# Designing a minibinder for a cation transporter

A tryptophan stands at one end of a helical stretch of the target, a cation transporter, offering its broad ring to an 87-residue minibinder with three helices.

Target sequence: MQNQYRLGVSKVNLVTRKLKLRLIEPPTLQQAVEEIDQLYGLNSVAFDDNKKMLRLAYDASRIGIEDVEAILTKQGMTIDQGWWNRAKEEHYRFVDQNIKDNAAKEPWSCH

Starting binder sequence: PSLFELYLQPYRLIGEWFDIAIELEGRESPESDEISRQMREISREVKRINAETDDSPEAIARRKAALRALKPKAQELVARLRAIDAQ

Predicted starting complex, target first:
């Protein structure tokens, strides 16, 4: 089971992400997790209630951390905005973009 | 391995460092601060290498060698920081 990837997920593009959530309402969290889980290119999403941490794995050629954050914001949740978390999110966006740029080098990419 | 595959290795380790540094917030020490300083230097170096535009075979080989040398340094720093966090 550990080596199975969902449809649209390539191992070479797979990234893991951890987002600490600040404002969490249980019904909106469940709705957000379900919506994130439906993104094409998502491999896994789980919430660690103990640490208030959303754990993600996705194919970065198809999804960016911004797509996940948009769903969270729509559902009324916010990511912890401490200095370290903002720097980490910038790093996530940078890596996502490098993976997208690499995937776009294929001559027939439908990306 | 390609330059892309070699770039990803330290980028993933930098992400791990961020995760641990956030858990250590408020519990910093001179040792953990020094580890983070070195990780920021590695991050800057990887970005500098990634931004190079000379695609000659010699330049690519030099970038690959530099990235291969950075991975174990980043691995060691992350391992040390994890050990501090576990204390």
């Amino acid at each position: 089971m550990q080596n199975q990837y969902r449809l649209g997920v390539s191992k070479v593009n797979l990234v893991t992400r951890k987002l600490k959530l600040r404002l969490i309402e249980p019904p909106t969290l469940q709705q957000a997790v379900e919506e994130i889980d439906q993104l094409y290119g998502l491999n896994s999403v789980a919430f660690d209630d103990n640490k208030k941490m959303l754990r993600l794995a996705y194919d970065a050629s198809r999804i960016g951390i911004e797509d996940v954050e948009a769903i969270l914001t729509k559902q009324g949740m916010t990511i912890d905005q401490g200095w370290w978390n903002r720097a980490k999110e910038e790093h996530y966006r940078f890596v996502d973009q490098n993976i997208k740029d690499n995937a776009a080098k294929e001559p027939w990419s439908c990306h | 391995p390609s330059l892309f595959e070699l770039y990803l290795q330290p980028y993933r380790l930098i992400g791990e460092w961020f995760d641990i540094a956030i858990e250590l917030e408020g519990r910093e020490s001179p040792e953990s601060d020094e580890i983070s300083r070195q990780m920021r230097e590695i991050s800057r170096e990887v970005k500098r290498i990634n931004a190079e535009t000379d695609d000659s075979p010699e330049a690519i080989a030099r970038r690959k060698a530099a990235l291969r040398a950075l991975k174990p340094k980043a691995q060691e720093l992350v391992a040390r920081l994890r050990a501090i966090d576990a204390q």

That tryptophan is target W84. The binder's first helix runs from it past target K88 and H91 to target I99, while the second helix reaches target F94 and N98. All structures here are computed, and the changes in binding are estimates that no experiment has tested.

Target residues are always identified as such; all other residues, and all mutations, belong to the binder. Each variant is made from and compared with the parent sequence, the best design so far.

## The first helix and its supporting scaffold

What happens when F4H/R12L/S36V/N50V alters the first and second helices together?

Predicted binding is far weaker, and the binder cannot be placed reliably. In the parent sequence, F4 rests against target V12, I99 and N102, R12 hydrogen-bonds to the backbone of target L14, and N50 hydrogen-bonds to target N98. Histidine is more polar than phenylalanine, and leucine and valine side chains cannot form hydrogen bonds, so several losses may add up.

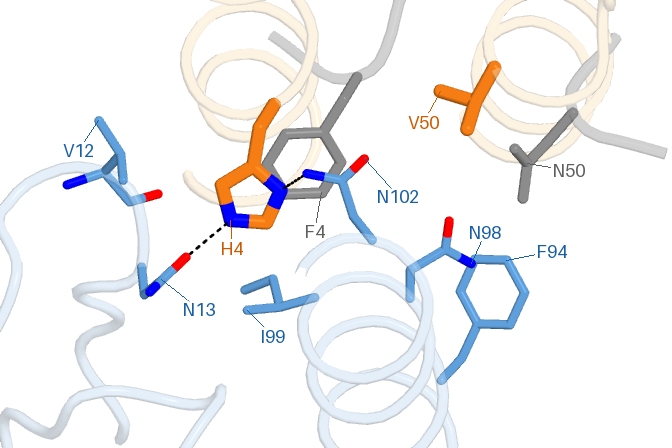
F4H and N50V are shown near target V12, F94, N98, I99 and N102, with old side chains in gray, new ones in orange and target residues in blue. The close-ups each come from a single predicted structure, whose polar contacts are dashed; the text follows the consensus of the predictions, so the two can differ.

Does E58A, in the third helix, make a difference?

The modelled interaction stays about the same, and the mutation is not kept. Neither glutamate nor alanine makes a lasting contact with the target from here. Elsewhere, D19 comes to lie against target K18, without evident benefit.

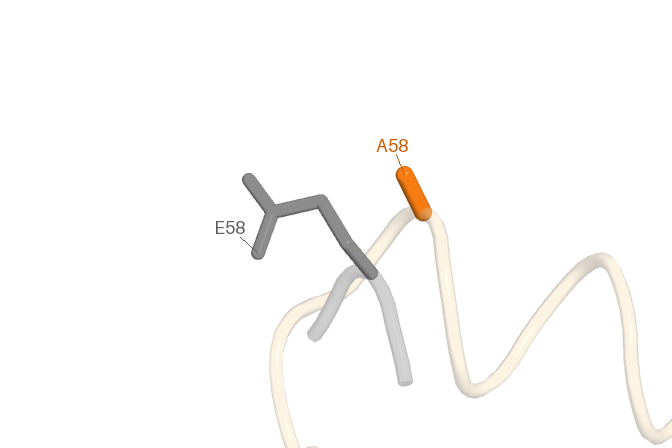
E58A is shown, with no target residue near enough to draw.

How does the binder respond to F4I/Y11D/I22E/R40L?

The set is predicted to be severely damaging and yields no dependable complex. Y11 ordinarily lies against target H91, F94 and V95, and I22 against target W84, N85 and K88. Placing carboxylates in these packed positions probably carries a cost for stripping away their water. F4 also loses its ring, while R40 had no regular partner, but no individual mutation can be blamed.

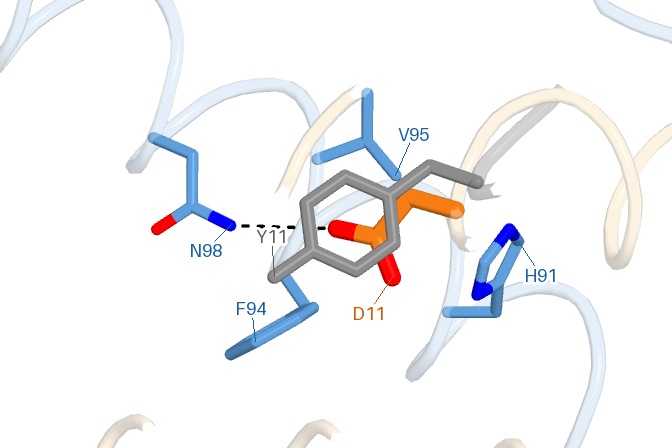
Y11D is shown among target H91, F94, V95 and N98.

What comes of E5R/P72A, in the first and third helices?

Predicted binding is stronger, and this variant becomes the parent sequence. The contacts explain little: R5 only grazes target V12, where E5 had no stable contact, and position 72 stays out of the interface. Alanine suits a helix better than proline and may steady the fold, but the mutations are not tested separately.

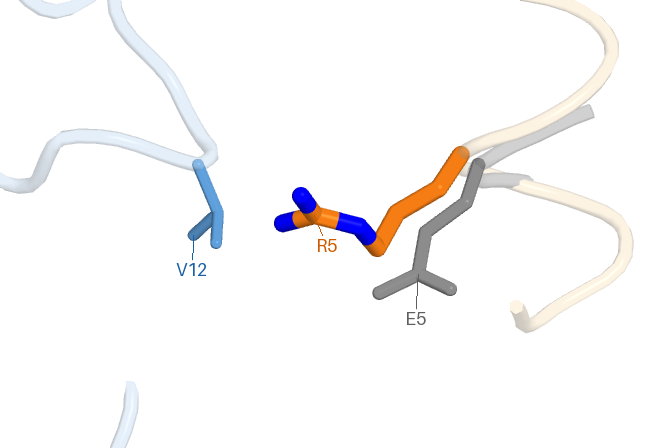
E5R is shown beside target V12.

## Around the target's tryptophan and basic residues

Where does E23T/S36I, in the first and second helices, leave the design?

The modelled interaction gets much weaker, with no trustworthy placement of the binder. In the current parent sequence, E23 forms a salt bridge with target K51 and S36 just brushes target W84. Threonine removes the charge, and isoleucine may crowd the tryptophan; either could contribute.

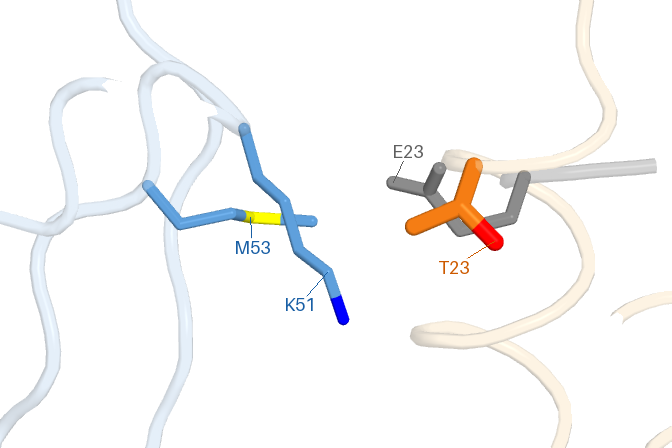
E23T is shown with target K51 and M53.

What follows when G15E adds a side chain midway along the first helix?

This mutation is expected to help and is carried forward. Glycine scarcely reaches target H91, whereas glutamate lies against target H91 and Y92 and forms a salt bridge with target R17. It appears to fill vacant space while bringing a negative charge to a positive partner. Replacing flexible glycine may also stabilize the helix.

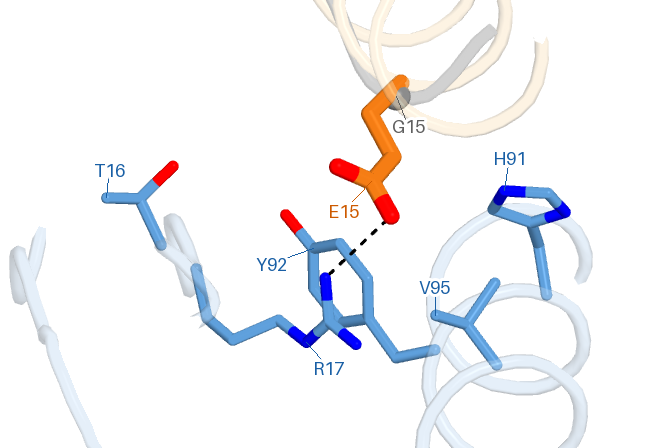
G15E is shown among target T16, R17, H91, Y92 and V95.

Farther along that helix, what does A21Q do?

It is predicted to be tolerated but brings no clear gain, so alanine stays. Both side chains rest on target W84. There seems to be room for glutamine, although its amide finds no new partner.

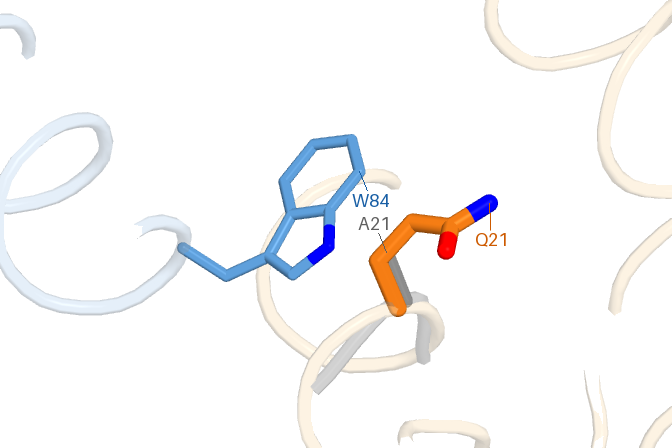
A21Q is shown next to target W84.

## Along the face of the first helix

How does F4Y/F18L/D19K/E25K fare?

Predicted binding is much weaker, and no convincing bound arrangement emerges. In the parent sequence, F18 nestles among target W84, A87, K88 and H91, and D19 forms salt bridges with target K18 and K88. Leucine lacks the flat ring, and lysine would face like charges. The mutations also disturb F4, by target I99, and loop residue E25, by target W84, so the cause may be shared.

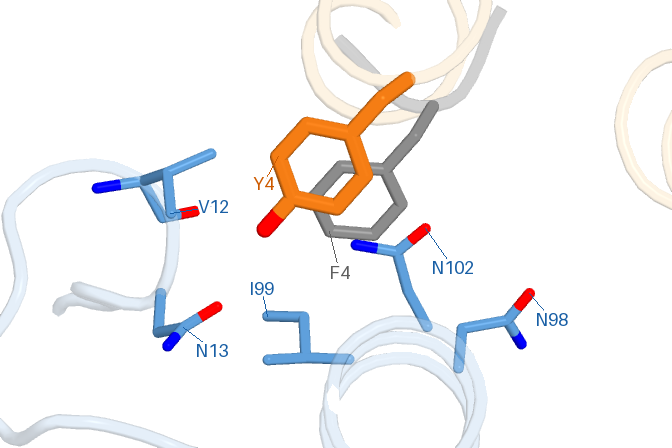
F4Y is shown near target V12, I99 and N102, with the variant laid onto the parent sequence's pose.

What is the effect of L8E/D19L/A21S/E25D?

Together these are expected to hurt badly, leaving the binder's position uncertain. L8E puts a charge where leucine met hydrophobic target I99, while D19L removes the charge that paired with target K18 and K88. Both look like chemical mismatches. A21S and E25D may also offer less nonpolar surface to target W84.

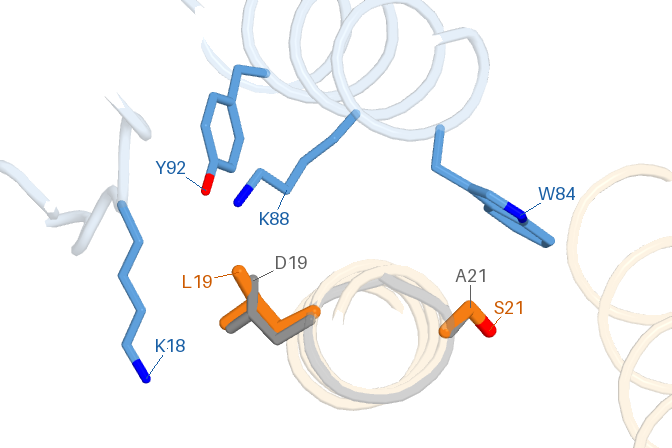
D19L and A21S are shown with target K18, W84, K88 and Y92, with the variant superimposed on the parent sequence's pose.

Does exchanging one aromatic residue for another, W17F, change anything?

Predicted binding is essentially unchanged, and the parent sequence keeps W17. Phenylalanine leans on target W84 as tryptophan does, suggesting that the smaller ring suffices. Y11 gains packing and a hydrogen bond with target N98, and N50 meets target F94, without a net advantage.

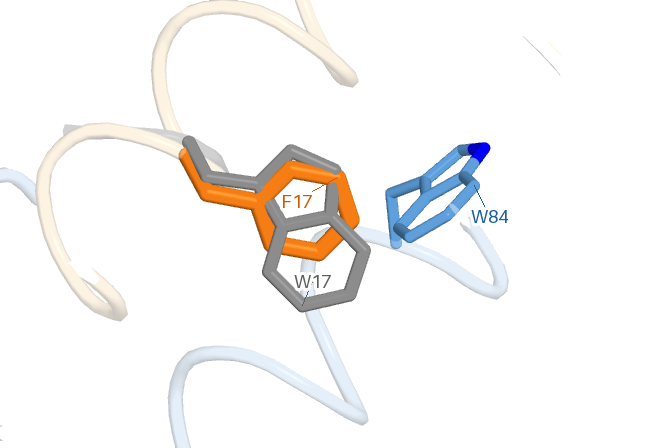
W17F is shown alongside target W84.

What about R12P/R82K, in the first and third helices?

The modelled interaction gets far weaker. R12 only skims target L14, P12 holds no contact, and position 82 has no partner either way. Yet the binder shifts: F4 leaves target I99 and N102, and L8 leaves target I99. New hydrogen bonds, from E25 to the backbone of target W83 and from S36 to target W84, do not compensate. Proline lacks the backbone hydrogen that a helix needs, so distortion of the first helix is a plausible cause.

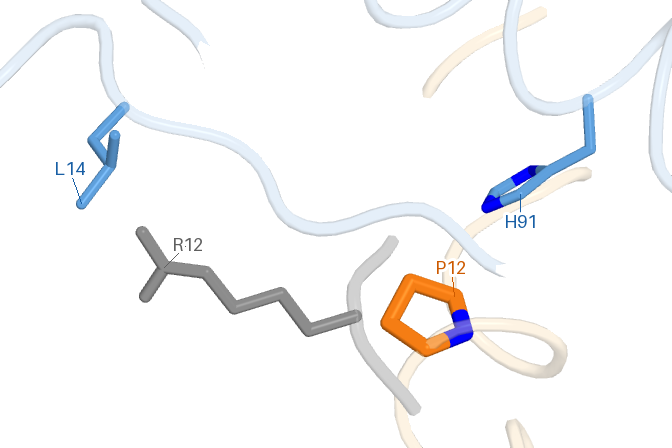
R12P is shown with target L14 and H91.

How does R5H/L8E/F18A/D19E, all within the first helix, turn out?

The combination is predicted to be highly damaging, and the complex cannot be modelled with confidence. F18A removes the ring between target W84 and H91, and L8E again brings charge toward target I99. These seem likelier causes than D19E, which keeps its charge, or R5H, at a marginal contact with target V12, although none is isolated.

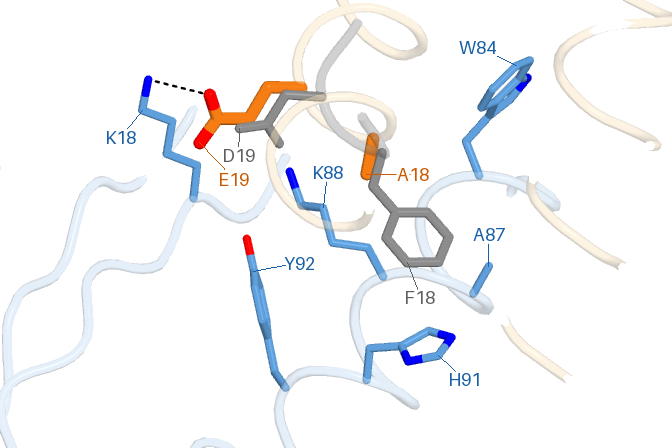
F18A and D19E are shown among target K18, W84, A87, K88 and H91.

What does Y11D/E15K/F18L/S36F do to the interface?

Predicted binding is far weaker, with no reliable structure to inspect. The old contacts suggest several reasons: Y11 and F18 give up rings that lie against target H91, and E15K replaces the partner of target R17 with a like charge. S36F also adds bulk where serine lightly met target W84.

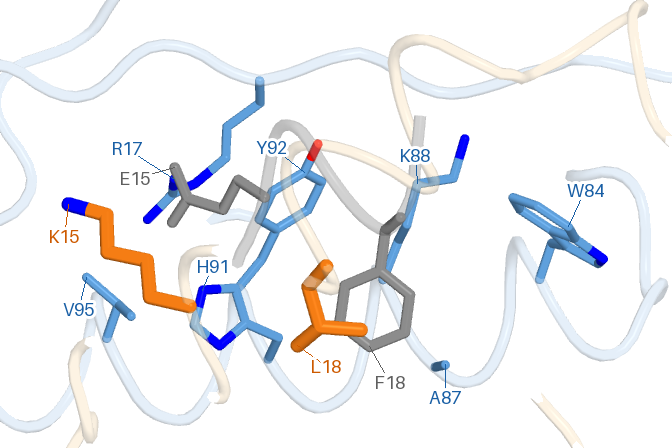
F18L and E15K are shown near target R17, W84, K88, H91 and Y92.

## The polar flanks of the target helix

What results from E15Q/K47R, in the first and second helices?

The pair is predicted to be tolerated, leaving the design about level, and is not adopted. Q15 trades the salt bridge for hydrogen bonds to target R17 and T16, including the latter's backbone, and still lies against target Y92. R47 keeps lysine's contact with target F94 and adds a salt bridge to target E90. A neutral polar residue may suffice at position 15, or a gain at 47 may offset a loss.

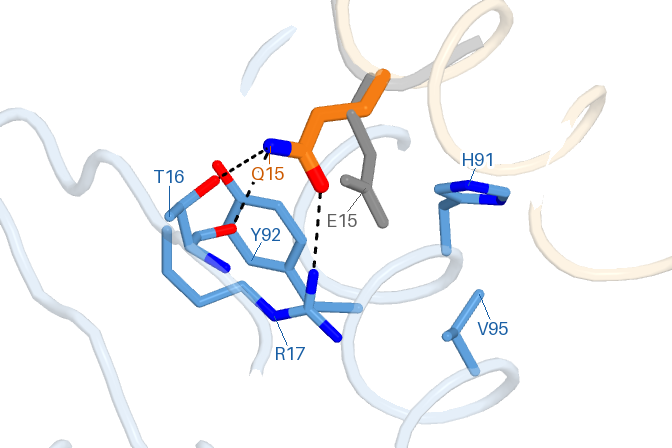
E15Q is shown with target T16, R17, H91 and Y92.

How does Y7F/N50R/E58A/Q75E, spread over all three helices, compare?

The modelled interaction gets stronger, and all four mutations enter the parent sequence. R50 preserves asparagine's hydrogen bond to target N98, lies along target F94 and N98, and reaches target D101 for a salt bridge. Elsewhere, Y11 gains a hydrogen bond to target N98, and the salt bridge from E23 to target K51 reappears. Positions 7, 58 and 75 make no sustained contact, so N50R is the likeliest contributor, though it is never tried alone.

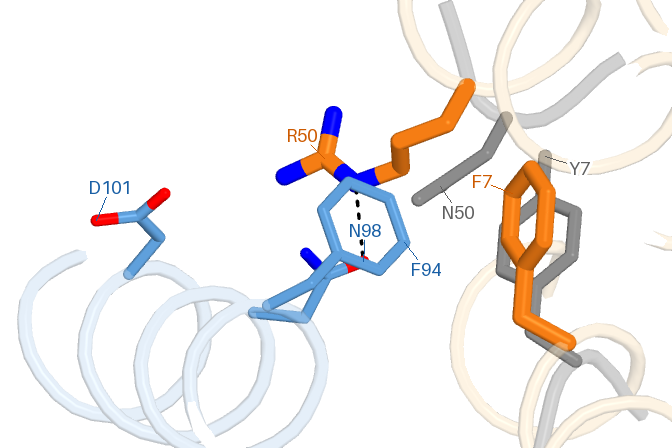
N50R and Y7F are shown with target F94, N98 and D101.

## The first helix around the target's histidine

What happens with F4Y/I14W/D19G/K47L?

This set is expected to hurt greatly, and the binder finds no well-defined position. D19G removes the salt bridges to target K18 and K88 and may loosen the helix. Tryptophan may be too large where I14 meets target H91. The contacts of F4 with target I99 and N102, and of K47 with target F94, could suffer too.

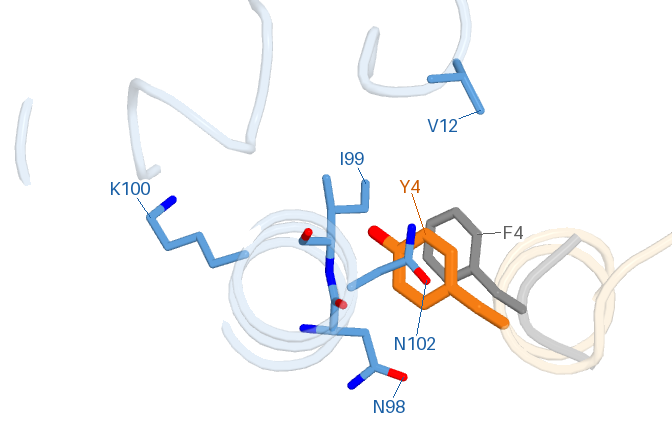
F4Y is shown near target V12, N98, I99 and N102, with the variant overlaid on the parent sequence's pose.

What is the result of neutralizing two first-helix glutamates with E15A/E23Q?

Predicted binding is weaker. A15 only brushes target H91 and Y92, losing glutamate's close packing, its hydrogen bond to target H91 and its salt bridge to target R17. Q23 keeps just a glancing contact with target K51 in place of a salt bridge. The result fits the earlier gain from G15E, although both positions may share in the loss.

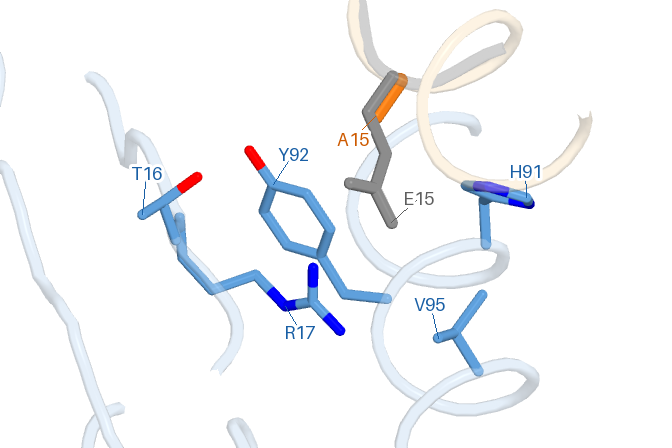
E15A is shown among target T16, R17, H91, Y92 and V95.

How does the design take F18D/E25T, in the first helix and the loop after it?

The modelled interaction gets much weaker. D18 forms a hydrogen bond to target W84 and a salt bridge to target K88, but lacks phenylalanine's packing against target W84, A87 and H91. T25 gives up target W84 and merely grazes target K51. The binder moves, pulling F4 off target I99 and N102 and breaking the backbone hydrogen bond between Y11 and target H91. New polar bonds apparently cannot replace the lost fit.

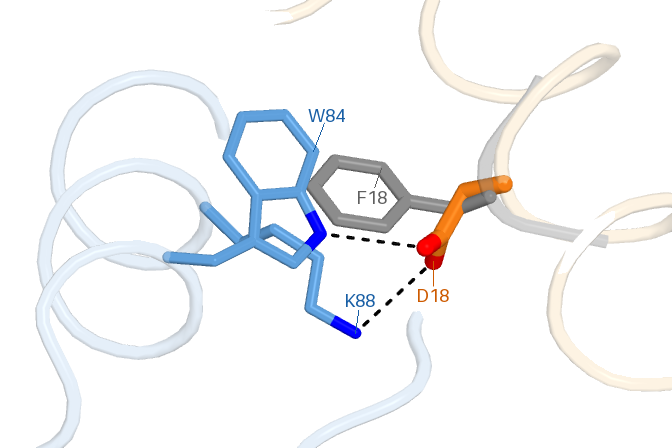
F18D is shown with target W84 and K88, with the old binder laid onto the new pose.

What does F18Y/E75Q, in the first and third helices, bring?

Predicted binding stays about the same, so the parent sequence stands. Tyrosine sits among target W84, A87, K88 and H91 just as phenylalanine does, and position 75 remains outside the interface. The shared aromatic ring is probably what matters.

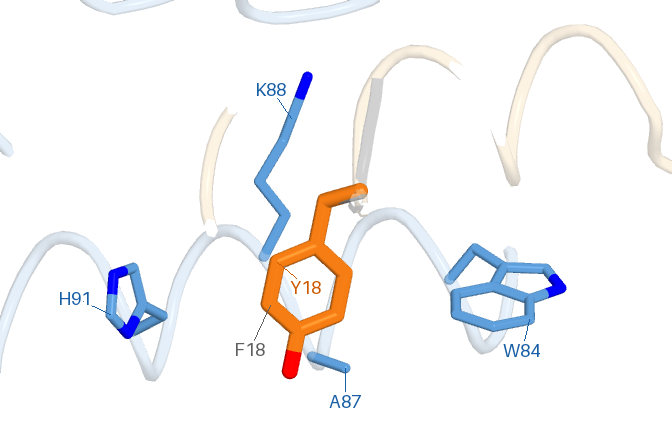
F18Y is shown among target W84, A87, K88 and H91.

## The whole interface

The best design overall carries E5R/Y7F/G15E/N50R/E58A/P72A/Q75E. Its predicted binding is far stronger than the starting design's, and its interface is modelled with confidence.

Final binder sequence: PSLFRLFLQPYRLIEEWFDIAIELEGRESPESDEISRQMREISREVKRIRAETDDSPAAIARRKAALRALKAKAEELVARLRAIDAQ

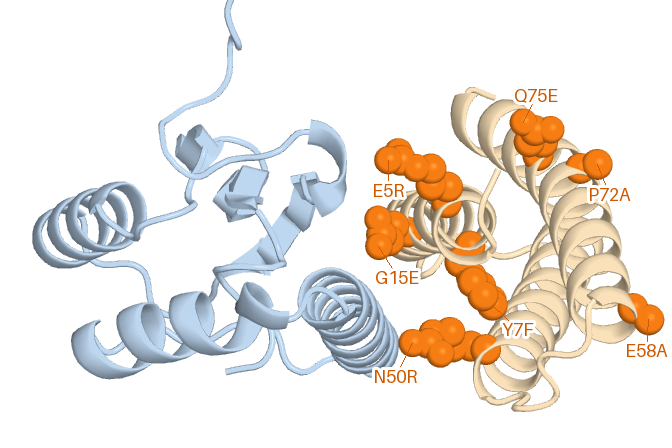
The final complex shows the target in pale blue and the binder in pale orange, with side chains that differ from the start as orange spheres.

The predictions favor a continuous helix with an aromatic and hydrophobic face. Position 18 suits phenylalanine or tyrosine between target W84 and H91, while Y11 covers target H91, F94 and V95, with I14 alongside. F4 and L8 meet target I99 at one end. At the other, tryptophan or phenylalanine at 17 joins A21, I22 and E25 around target W84.

Beside this face, the predictions favor complementary charges: E15 for target R17, D19 for target K18 and K88, E23 for target K51, and R50 for target D101. Glutamate at 15 has the clearest support, because its predicted benefit appears in a single mutation, though glutamine may also serve.

The cautions rest on combined mutations and are less certain for any one position. The models disfavor acids at the packed positions 8, 11, 18 and 22, loss of the ring at 18, lysine at 15 or 19 opposite the target's basic residues, and proline at 12 in the middle of the binding helix.